The target is UPF0102 protein Flav3CDRAFT_0139, from Bacteria.

Target sequence: MAFHNDLGAKGERIAQEYLISKGYEIRAVNYRHRKAEIDIIALHENFLIVVEVKTRTAPTIVPLIQLVPPSKINHLIRAANYYMNRHKVHKEARFDIVYITMKAHSYDLEHLKDAFYHF

Starting minibinder sequence: DEMIDLLQEYNRRLGALLRAGAPAEEGRRVYREARSALEAAGIPPEEIEAVMNHLGRTLALIEARN

Predicted structure:
Amino acid sequence: MAFHNDLGAKGERIAQEYLISKGYEIRAVNYRHRKAEIDIIALHENFLIVVEVKTRTAPTIVPLIQLVPPSKINHLIRAANYYMNRHKVHKEARFDIVYITMKAHSYDLEHLKDAFYHF
Amino acid sequence: DEMIDLLQEYNRRLGALLRAGAPAEEGRRVYREARSALEAAGIPPEEIEAVMNHLGRTLALIEARN
């Protein structure tokens, strides 16, 4: 089944384990609000962390730099604000990207903190 | 990975300028500096453009505050 070999799902599991190992508290996965889906919501220090996970198999890094389009950023901001209001989280939001490059028997992981800003 | 390190460094610098409410000209200077650094590091043109597009979003926010 395509779902059992889903590259994205594997990458999301790797990202969650990485974040937990770094002391992040996972609050939600695949959180949906309206047209947005946040891959991971976590708490760390004084931030609510909105994490986008990007997974690839190719060694080239062009897909790795793939930008989050402006419309998606706005939807992510709205979804994060809704989550914080509903769950009474009184922290600033921080938007991170976790890049995962899958290899035959391993993976590389890059964590870009504060990947994009909003106002 | 040198490209990722450069992306992180310049993204951090533009983010700091945004938070400080810095003049748009400072943002533009850092943006130009980022391209020069990527070129000097020998980063392929396609990857440079991807990085510059990403950084450009933060520059646009800096410019909008001026």

All structures and effects on binding described here are computed, and none is measured.

What happens when the starting binder takes three mutations, Gly15 to Met, Arg19 to Ile and Arg65 to Met?

The variant underperforms in silico, so the start remains the baseline, the design on which the next step builds. Hydrophobic side chains replace a glycine and an arginine in helix 1 and an arginine in helix 3. Neither design has a reliable placement on the target, so contacts cannot explain the difference.

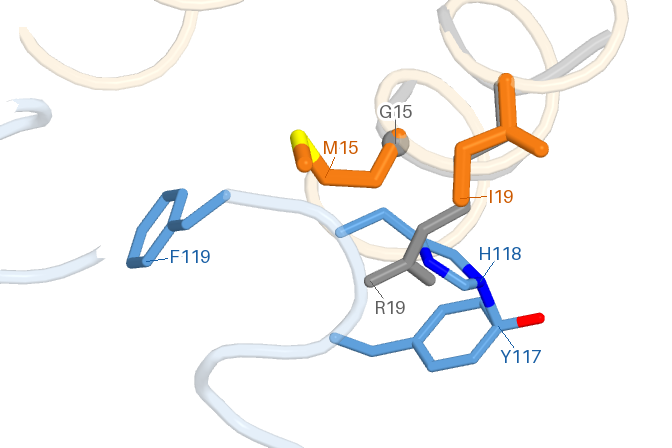
Binder Arg19 to Ile and Gly15 to Met near target Tyr117, His118 and Phe119, with the old binder laid onto the new pose, old side chains gray, new ones orange and target residues blue. Each close-up shows one of several predicted models, with close polar atoms joined by dashes; some don't hold up in repeat predictions, and the text doesn't count them.

How do Ile4 to Leu, Ala50 to Phe and Arg57 to Glu fare?

They give a predicted loss and are dropped. The binder's helix 1 changes only in the branching of one side chain, while helix 3 gains a ring and has one charge reversed. The binding mode is again uncertain, leaving the cause open.

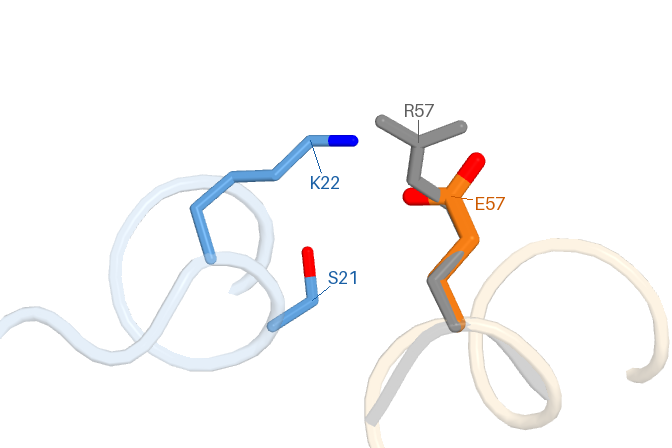
Binder Arg57 to Glu near target Ser21 and Lys22, with the old binder laid onto the new pose.

What about two mutations in helix 3, His54 to Phe and Arg57 to Tyr?

This pair is inferior by the score, and the baseline stands. Aromatic rings can bury considerable surface when they find a matching hollow, but these bring no well-defined complex.

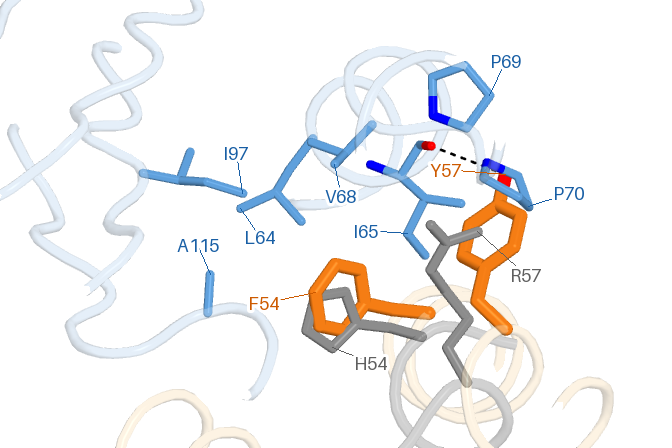
Binder His54 to Phe and Arg57 to Tyr, with target residues including Leu64, Ile65, Val68 and Ala115.

What follows from Ile4 to Met, Arg12 to Asp and His54 to Gln?

The variant outperforms the start in silico and becomes the baseline, carrying all three mutations forward. The binder now has a definite modelled position. In helix 1, Met4 rests against target Tyr99 and Glu110, while Asp12 only grazes target Lys113. In helix 3, Gln54 hydrogen-bonds to the backbone of target Ala115. Flexible nonpolar packing on the strands and a polar link to a loop plausibly help seat the binder, though no single mutation can be credited.

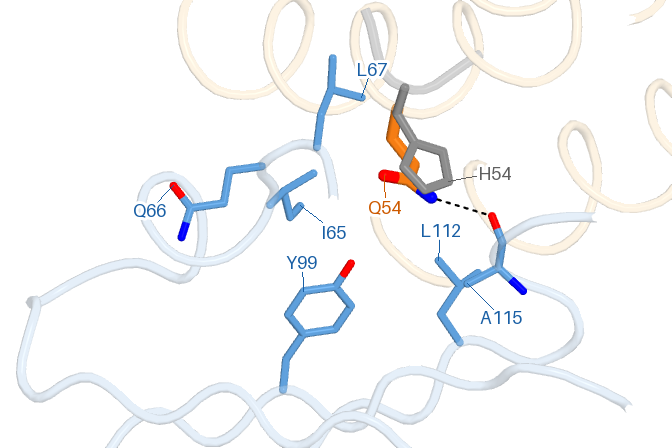
Binder His54 to Gln among target Ile65, Leu67, Leu112 and Ala115.

How does this baseline respond to Asn11 to Lys with Asn53 to Tyr?

The step is expected to reduce affinity sharply and is not kept. Binder Asn53 has only a glancing contact with target Leu67, but binder Asn11, in helix 1, hydrogen-bonds to the backbone of target Asp114 and uses its own backbone to bond with target Tyr117. The variant cannot be placed with confidence. A long, charged lysine may be a poor substitute for that compact amide, although the tyrosine could also contribute.

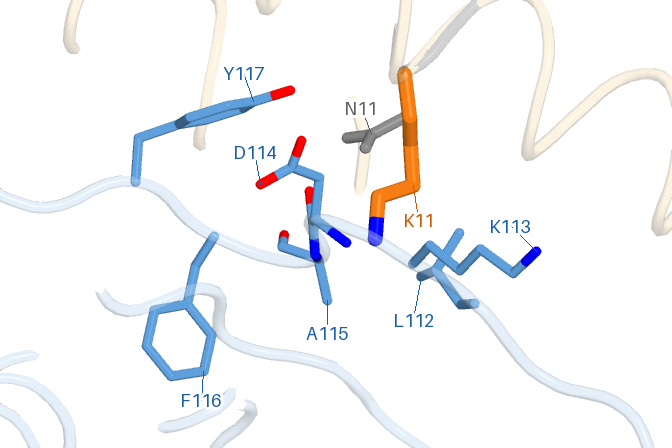
Binder Asn11 to Lys, laid onto the earlier pose beside target Leu112 through Tyr117.

What if the mutations are Asn11 to Thr and Glu47 to Asp?

A large predicted loss results, and the baseline is unchanged. Binder Glu47 has no persistent target contact at this stage, so suspicion falls on position 11. Threonine is polar, but it is short and branched, and may fail to reach the backbone of target Asp114. The variant's model is too uncertain to confirm this.

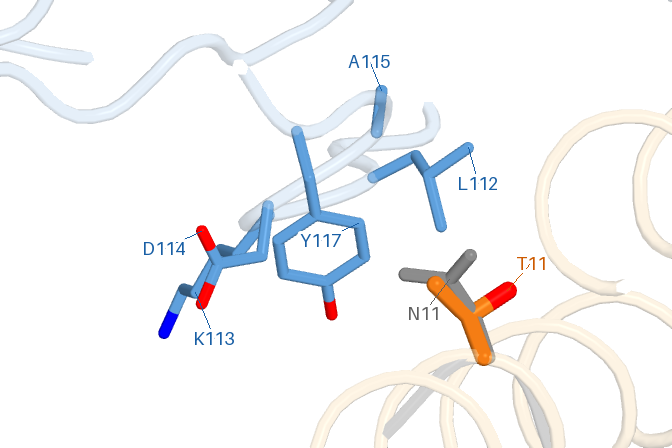
Binder Asn11 to Thr, laid onto the earlier pose near target Lys113, Asp114 and Tyr117.

Where do Gly15 to Lys and Arg65 to Gln leave the design?

It is far inferior by the score, so neither is retained. In the baseline, binder Gly15 just brushes target Tyr117, and binder Arg65 lies against target Phe119. The variant has no settled binding mode. Lysine might crowd the tyrosine where glycine leaves room, and glutamine might cover the phenylalanine ring less well than the longer, cationic arginine.

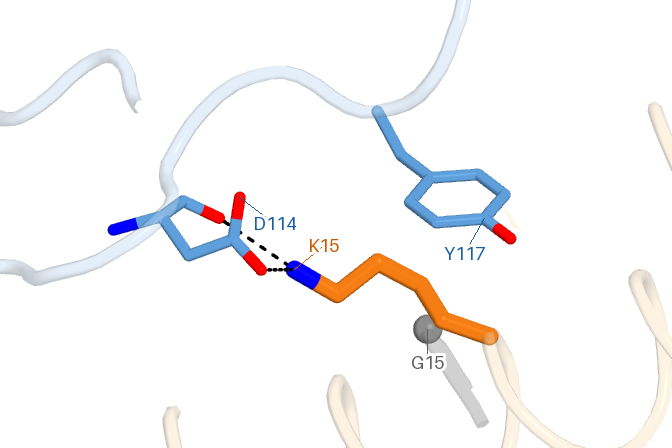
Binder Gly15 to Lys beside target Asp114 and Tyr117.

What is the effect of Met4 to Leu together with Ser36 to Glu?

The pair underperforms in silico and is set aside. Binder Met4 contacts target Tyr99 and Glu110, whereas binder Ser36, in helix 2, has no regular partner on the target. With no dependable structure for the variant, altered packing at position 4 cannot be separated from an indirect effect of the added charge.

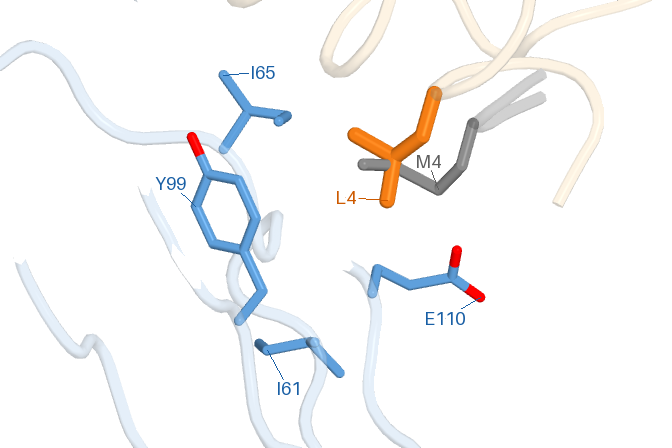
Binder Met4 to Leu near target Ile61, Ile65, Tyr99 and Glu110.

How does Gly15 to Lys fare when its partner is Ala50 to Phe?

The predicted loss is large, and the baseline holds. Both mutations enlarge small binder residues that face the target: Gly15 is next to target Tyr117, and Ala50 sits against target Ile65. The complex becomes ill-defined, and crowding at either site is a reasonable inference.

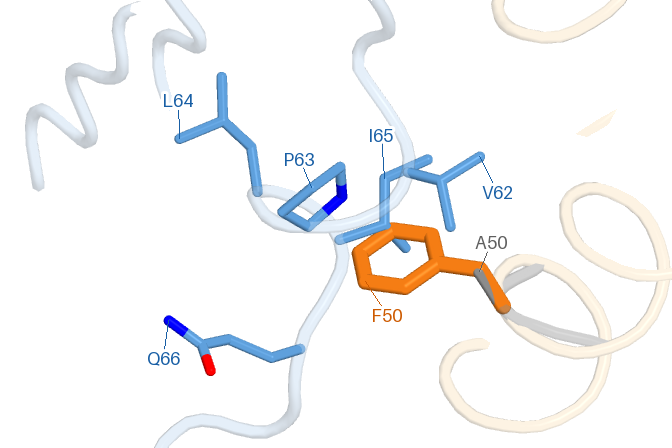
Binder Ala50 to Phe, laid onto the earlier pose along target Val62 through Gln66.

What do Asp1 to Ser and Asn53 to Glu do?

They are expected to enhance affinity greatly, and both enter the baseline. Binder Asp1, at the chain's tip, puts a negative charge near target Glu110. Ser1 removes that charge and hydrogen-bonds to the glutamate through both backbone and side chain. Binder Glu53 packs against target Leu67, which the shorter asparagine hardly reaches, and binder Glu47 gains contact with target Pro63. Trading repulsion for hydrogen bonds is an attractive explanation, but the helix 3 packing may share the credit.

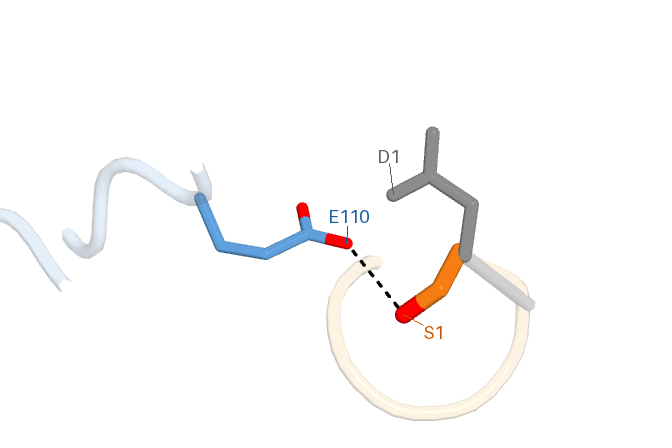
Binder Asp1 to Ser beside target Glu110.

What comes of Arg19 to Asn with Glu53 to Tyr?

This variant underperforms by a wide margin in silico and is discarded. Binder Arg19 forms a salt bridge with target Asp114 and leans on target Tyr117, and asparagine has neither its charge nor its reach. The tyrosine may also fit target Leu67 less well than binder Glu53 does. No trustworthy placement emerges to distinguish these possibilities.

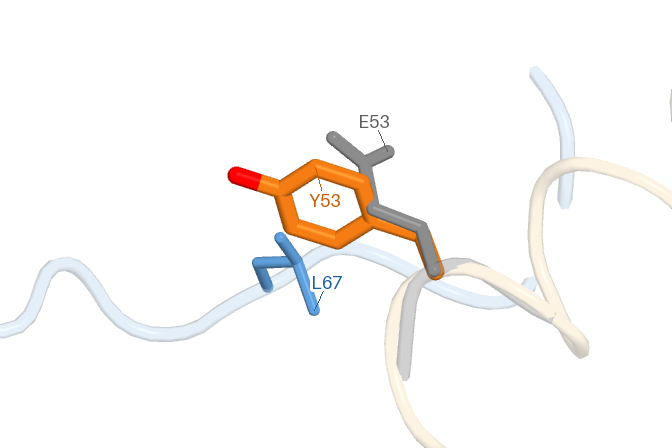
Binder Glu53 to Tyr, laid onto the earlier pose next to target Leu67.

How do two methionines compare with the baseline, through Arg19 to Met and Gln54 to Met?

They are much inferior by the score and go no further. Binder Gln54 nestles among target Ile65, Leu67 and Leu112 while bonding to the backbone of target Ala115. Methionine could suit those nonpolar neighbours, but it cannot donate a hydrogen bond, nor can it replace the salt bridge from binder Arg19 to target Asp114. Losing these polar links may be why the variant lacks a clear position.

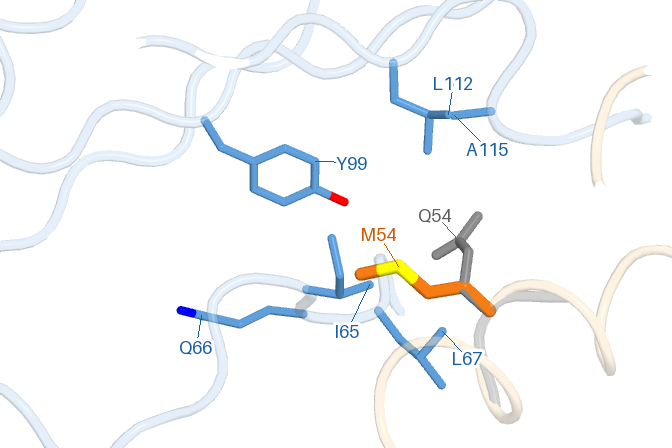
Binder Gln54 to Met, laid onto the earlier pose among target Ile65, Leu67, Leu112 and Ala115.

What is predicted for Met4 to Leu, Glu9 to Lys and Asn11 to Arg, all in helix 1?

Affinity is expected to fall steeply, so the baseline stays. Binder Met4 by now touches target Leu64, Ile65, Tyr99 and Glu110, while binder Glu9 has no lasting contact. Binder Asn11 bonds to the backbone of target Lys113 and Asp114. Arginine, like lysine, may be too long for that spot, but three mutations and an unresolved complex make this tentative.

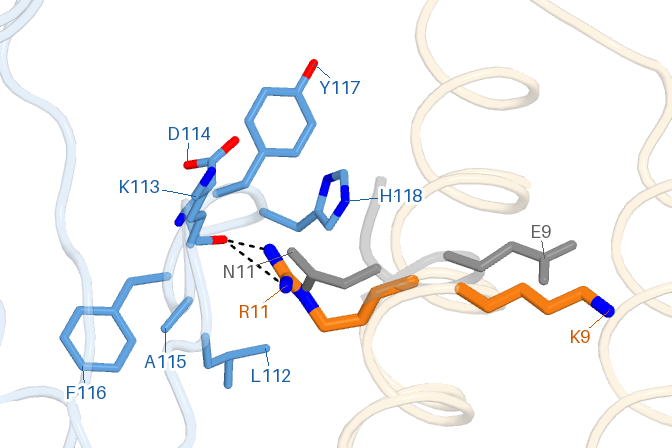
Binder Asn11 to Arg and Glu9 to Lys, with target Leu112 through His118.

What happens with Gln8 to Thr and Gly15 to Gln?

This step brings a large predicted loss and is rejected. Binder Gln8 lies along target Lys113 and hydrogen-bonds to its backbone, which threonine is probably too short to do. Glutamine at binder position 15 again adds bulk close to target Tyr117. Either could account for the variant's uncertain placement.

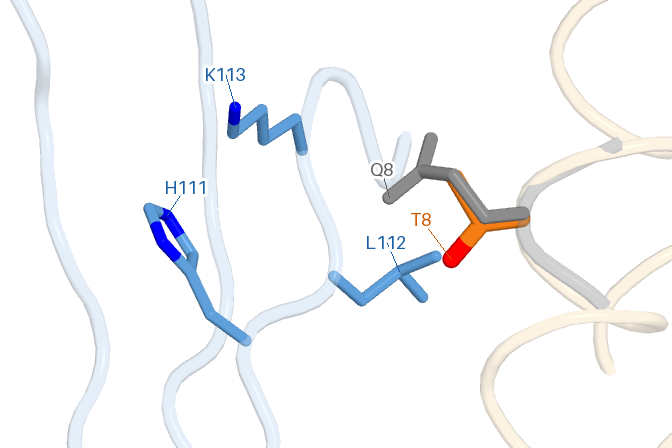
Binder Gln8 to Thr, laid onto the earlier pose near target His111, Leu112 and Lys113.

How does the binder take Asn11 to Ile, Glu47 to Ile and Thr58 to Tyr?

It strongly underperforms in silico, and none of the three is kept. Here the new contacts can be read. Binder Ile11 presses on target Leu112 and Asp114 but lacks the asparagine's bonds to the target backbone. Binder Ile47 loses the glutamate's packing on target Pro63 and its bond to the backbone of target Leu64. Binder Tyr58 retains contact with target Tyr117 and adds a bond to the backbone of target Asp114. Elsewhere, binder Leu7 and Arg57 part from target Ile65 and Leu67, respectively. The added contacts apparently cannot offset losses along both helices.

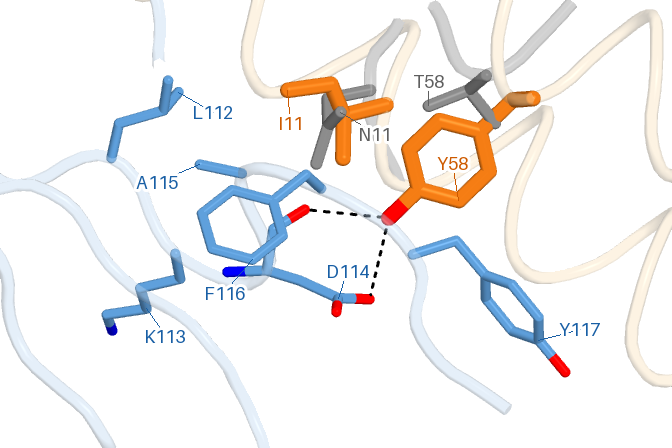
Binder Asn11 to Ile and Thr58 to Tyr beside target Leu112 through Tyr117.

What about Leu18 to Val with Gln54 to Phe?

The result is far inferior by the score, leaving the baseline in place. Valine shortens the binder side chain that meets target Tyr117. Phenylalanine puts a bulky ring at binder position 54 with no means of bonding to the backbone of target Ala115. Although this variant has no reliable pose, it agrees with the methionine step in suggesting that hydrophobicity alone is insufficient there.

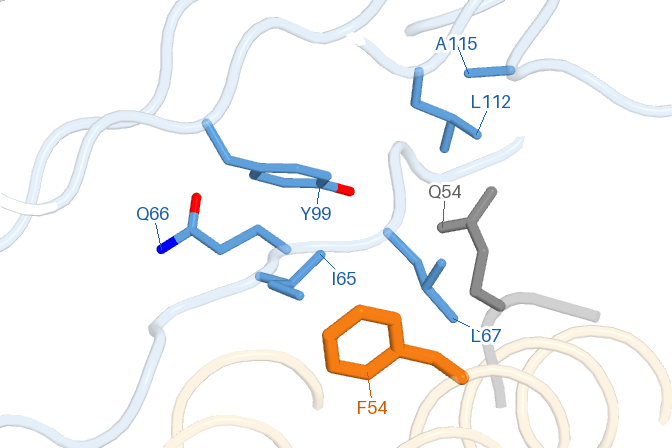
Binder Gln54 to Phe among target Ile65, Leu67, Tyr99 and Ala115.

Where do Glu46 to Ile and Gln54 to His lead?

They yield a predicted gain, and both join the baseline. Binder Ile46 packs against target Pro63, a nonpolar ring that the glutamate only skims. Binder His54 keeps the contact with target Ile65 and the bond to the backbone of target Ala115, and it packs on that alanine in place of target Leu67 and Leu112. Binder Gln8 also picks up target Leu112, and binder Arg57 reaches target Ile73. Added packing with the hydrogen bond preserved may explain the gain. Histidine is also the starting residue at position 54, so it evidently cannot seat the binder on its own.

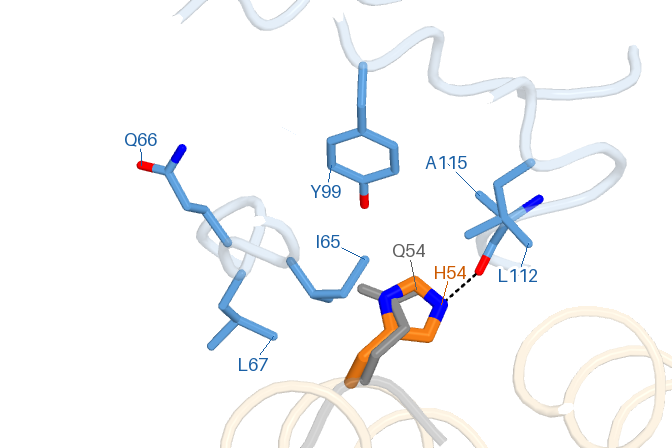
Binder Gln54 to His among target Ile65, Leu67, Leu112 and Ala115.

What is the effect of Met4 to Leu with Asn11 to Gln?

The variant is about level by the score, and the baseline is retained. Binder Leu4 keeps target Tyr99 and Glu110, exchanging target Leu64 and Ile65 for Leu112. Binder Gln11 preserves the bonds to target Asp114 and Tyr117 and adds one to the backbone of target Ala115. Binder His54 gains contact with target Leu67, while binder Arg19 loses its salt bridge to target Asp114. These trades seem to balance. Glutamine is the only replacement tried at position 11 that comes without a predicted loss, which suggests that the amide is what matters.

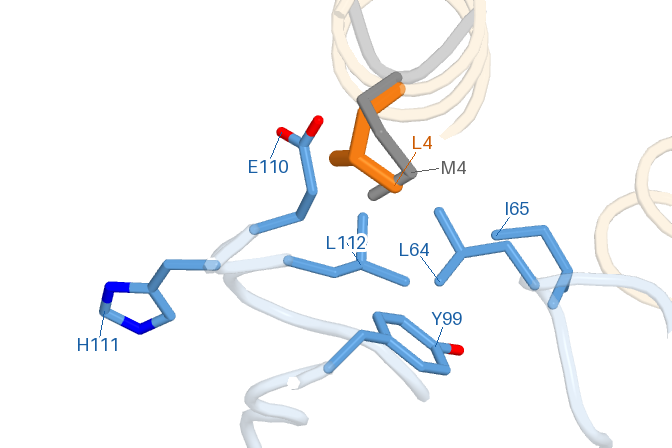
Binder Met4 to Leu near target Leu64, Ile65, Tyr99, Glu110 and Leu112.

The best design overall is the baseline that adds Glu46 to Ile and Gln54 to His. It is far superior to the start by the score and has a confidently predicted interface. Its net mutations are Asp1 to Ser, Ile4 to Met, Arg12 to Asp, Glu46 to Ile and Asn53 to Glu.

Final sequence: SEMMDLLQEYNDRLGALLRAGAPAEEGRRVYREARSALEAAGIPPIEIEAVMEHLGRTLALIEARN

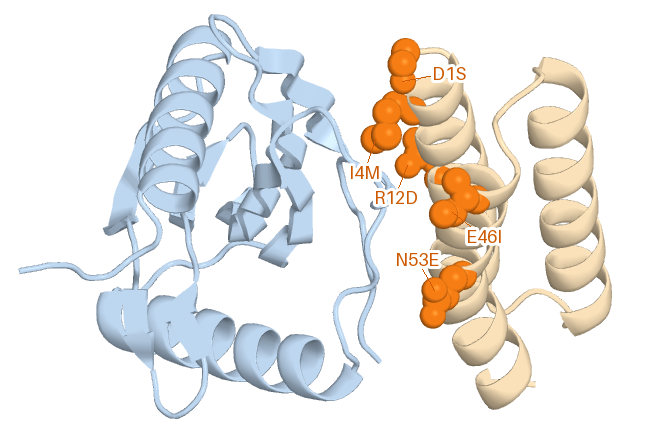
The whole final complex, with the target pale blue, the binder pale orange and side chains that differ from the start as orange spheres.

Against this target, the predictions favor a binder that hydrogen-bonds to the backbone of two loops while covering their nonpolar side chains. Along target Lys113 to Phe119, that means glutamine at binder position 8, an amide at 11, and histidine or glutamine at 54. Binder Leu18, Arg19, Thr58, Leu61 and Arg65 between them cover target Tyr117 and Phe119, with Arg19 also pairing with target Asp114.

Along target Pro63 to Val68, the favored design packs with binder Met3, Leu7, Ile46, Ala50 and Glu53, while binder Glu47 and Arg57 bond to the target backbone. At target Tyr99 and Glu110, the predictions favor a nonpolar methionine at binder position 4, with leucine tolerated in one combination, and a neutral hydrogen-bond donor at position 1.

They disfavor a negative charge beside target Glu110, bulk at binder positions 15 and 50, side chains without an amide at 11, and purely hydrophobic ones at 54. Because every step combines mutations, each of these preferences remains an inference.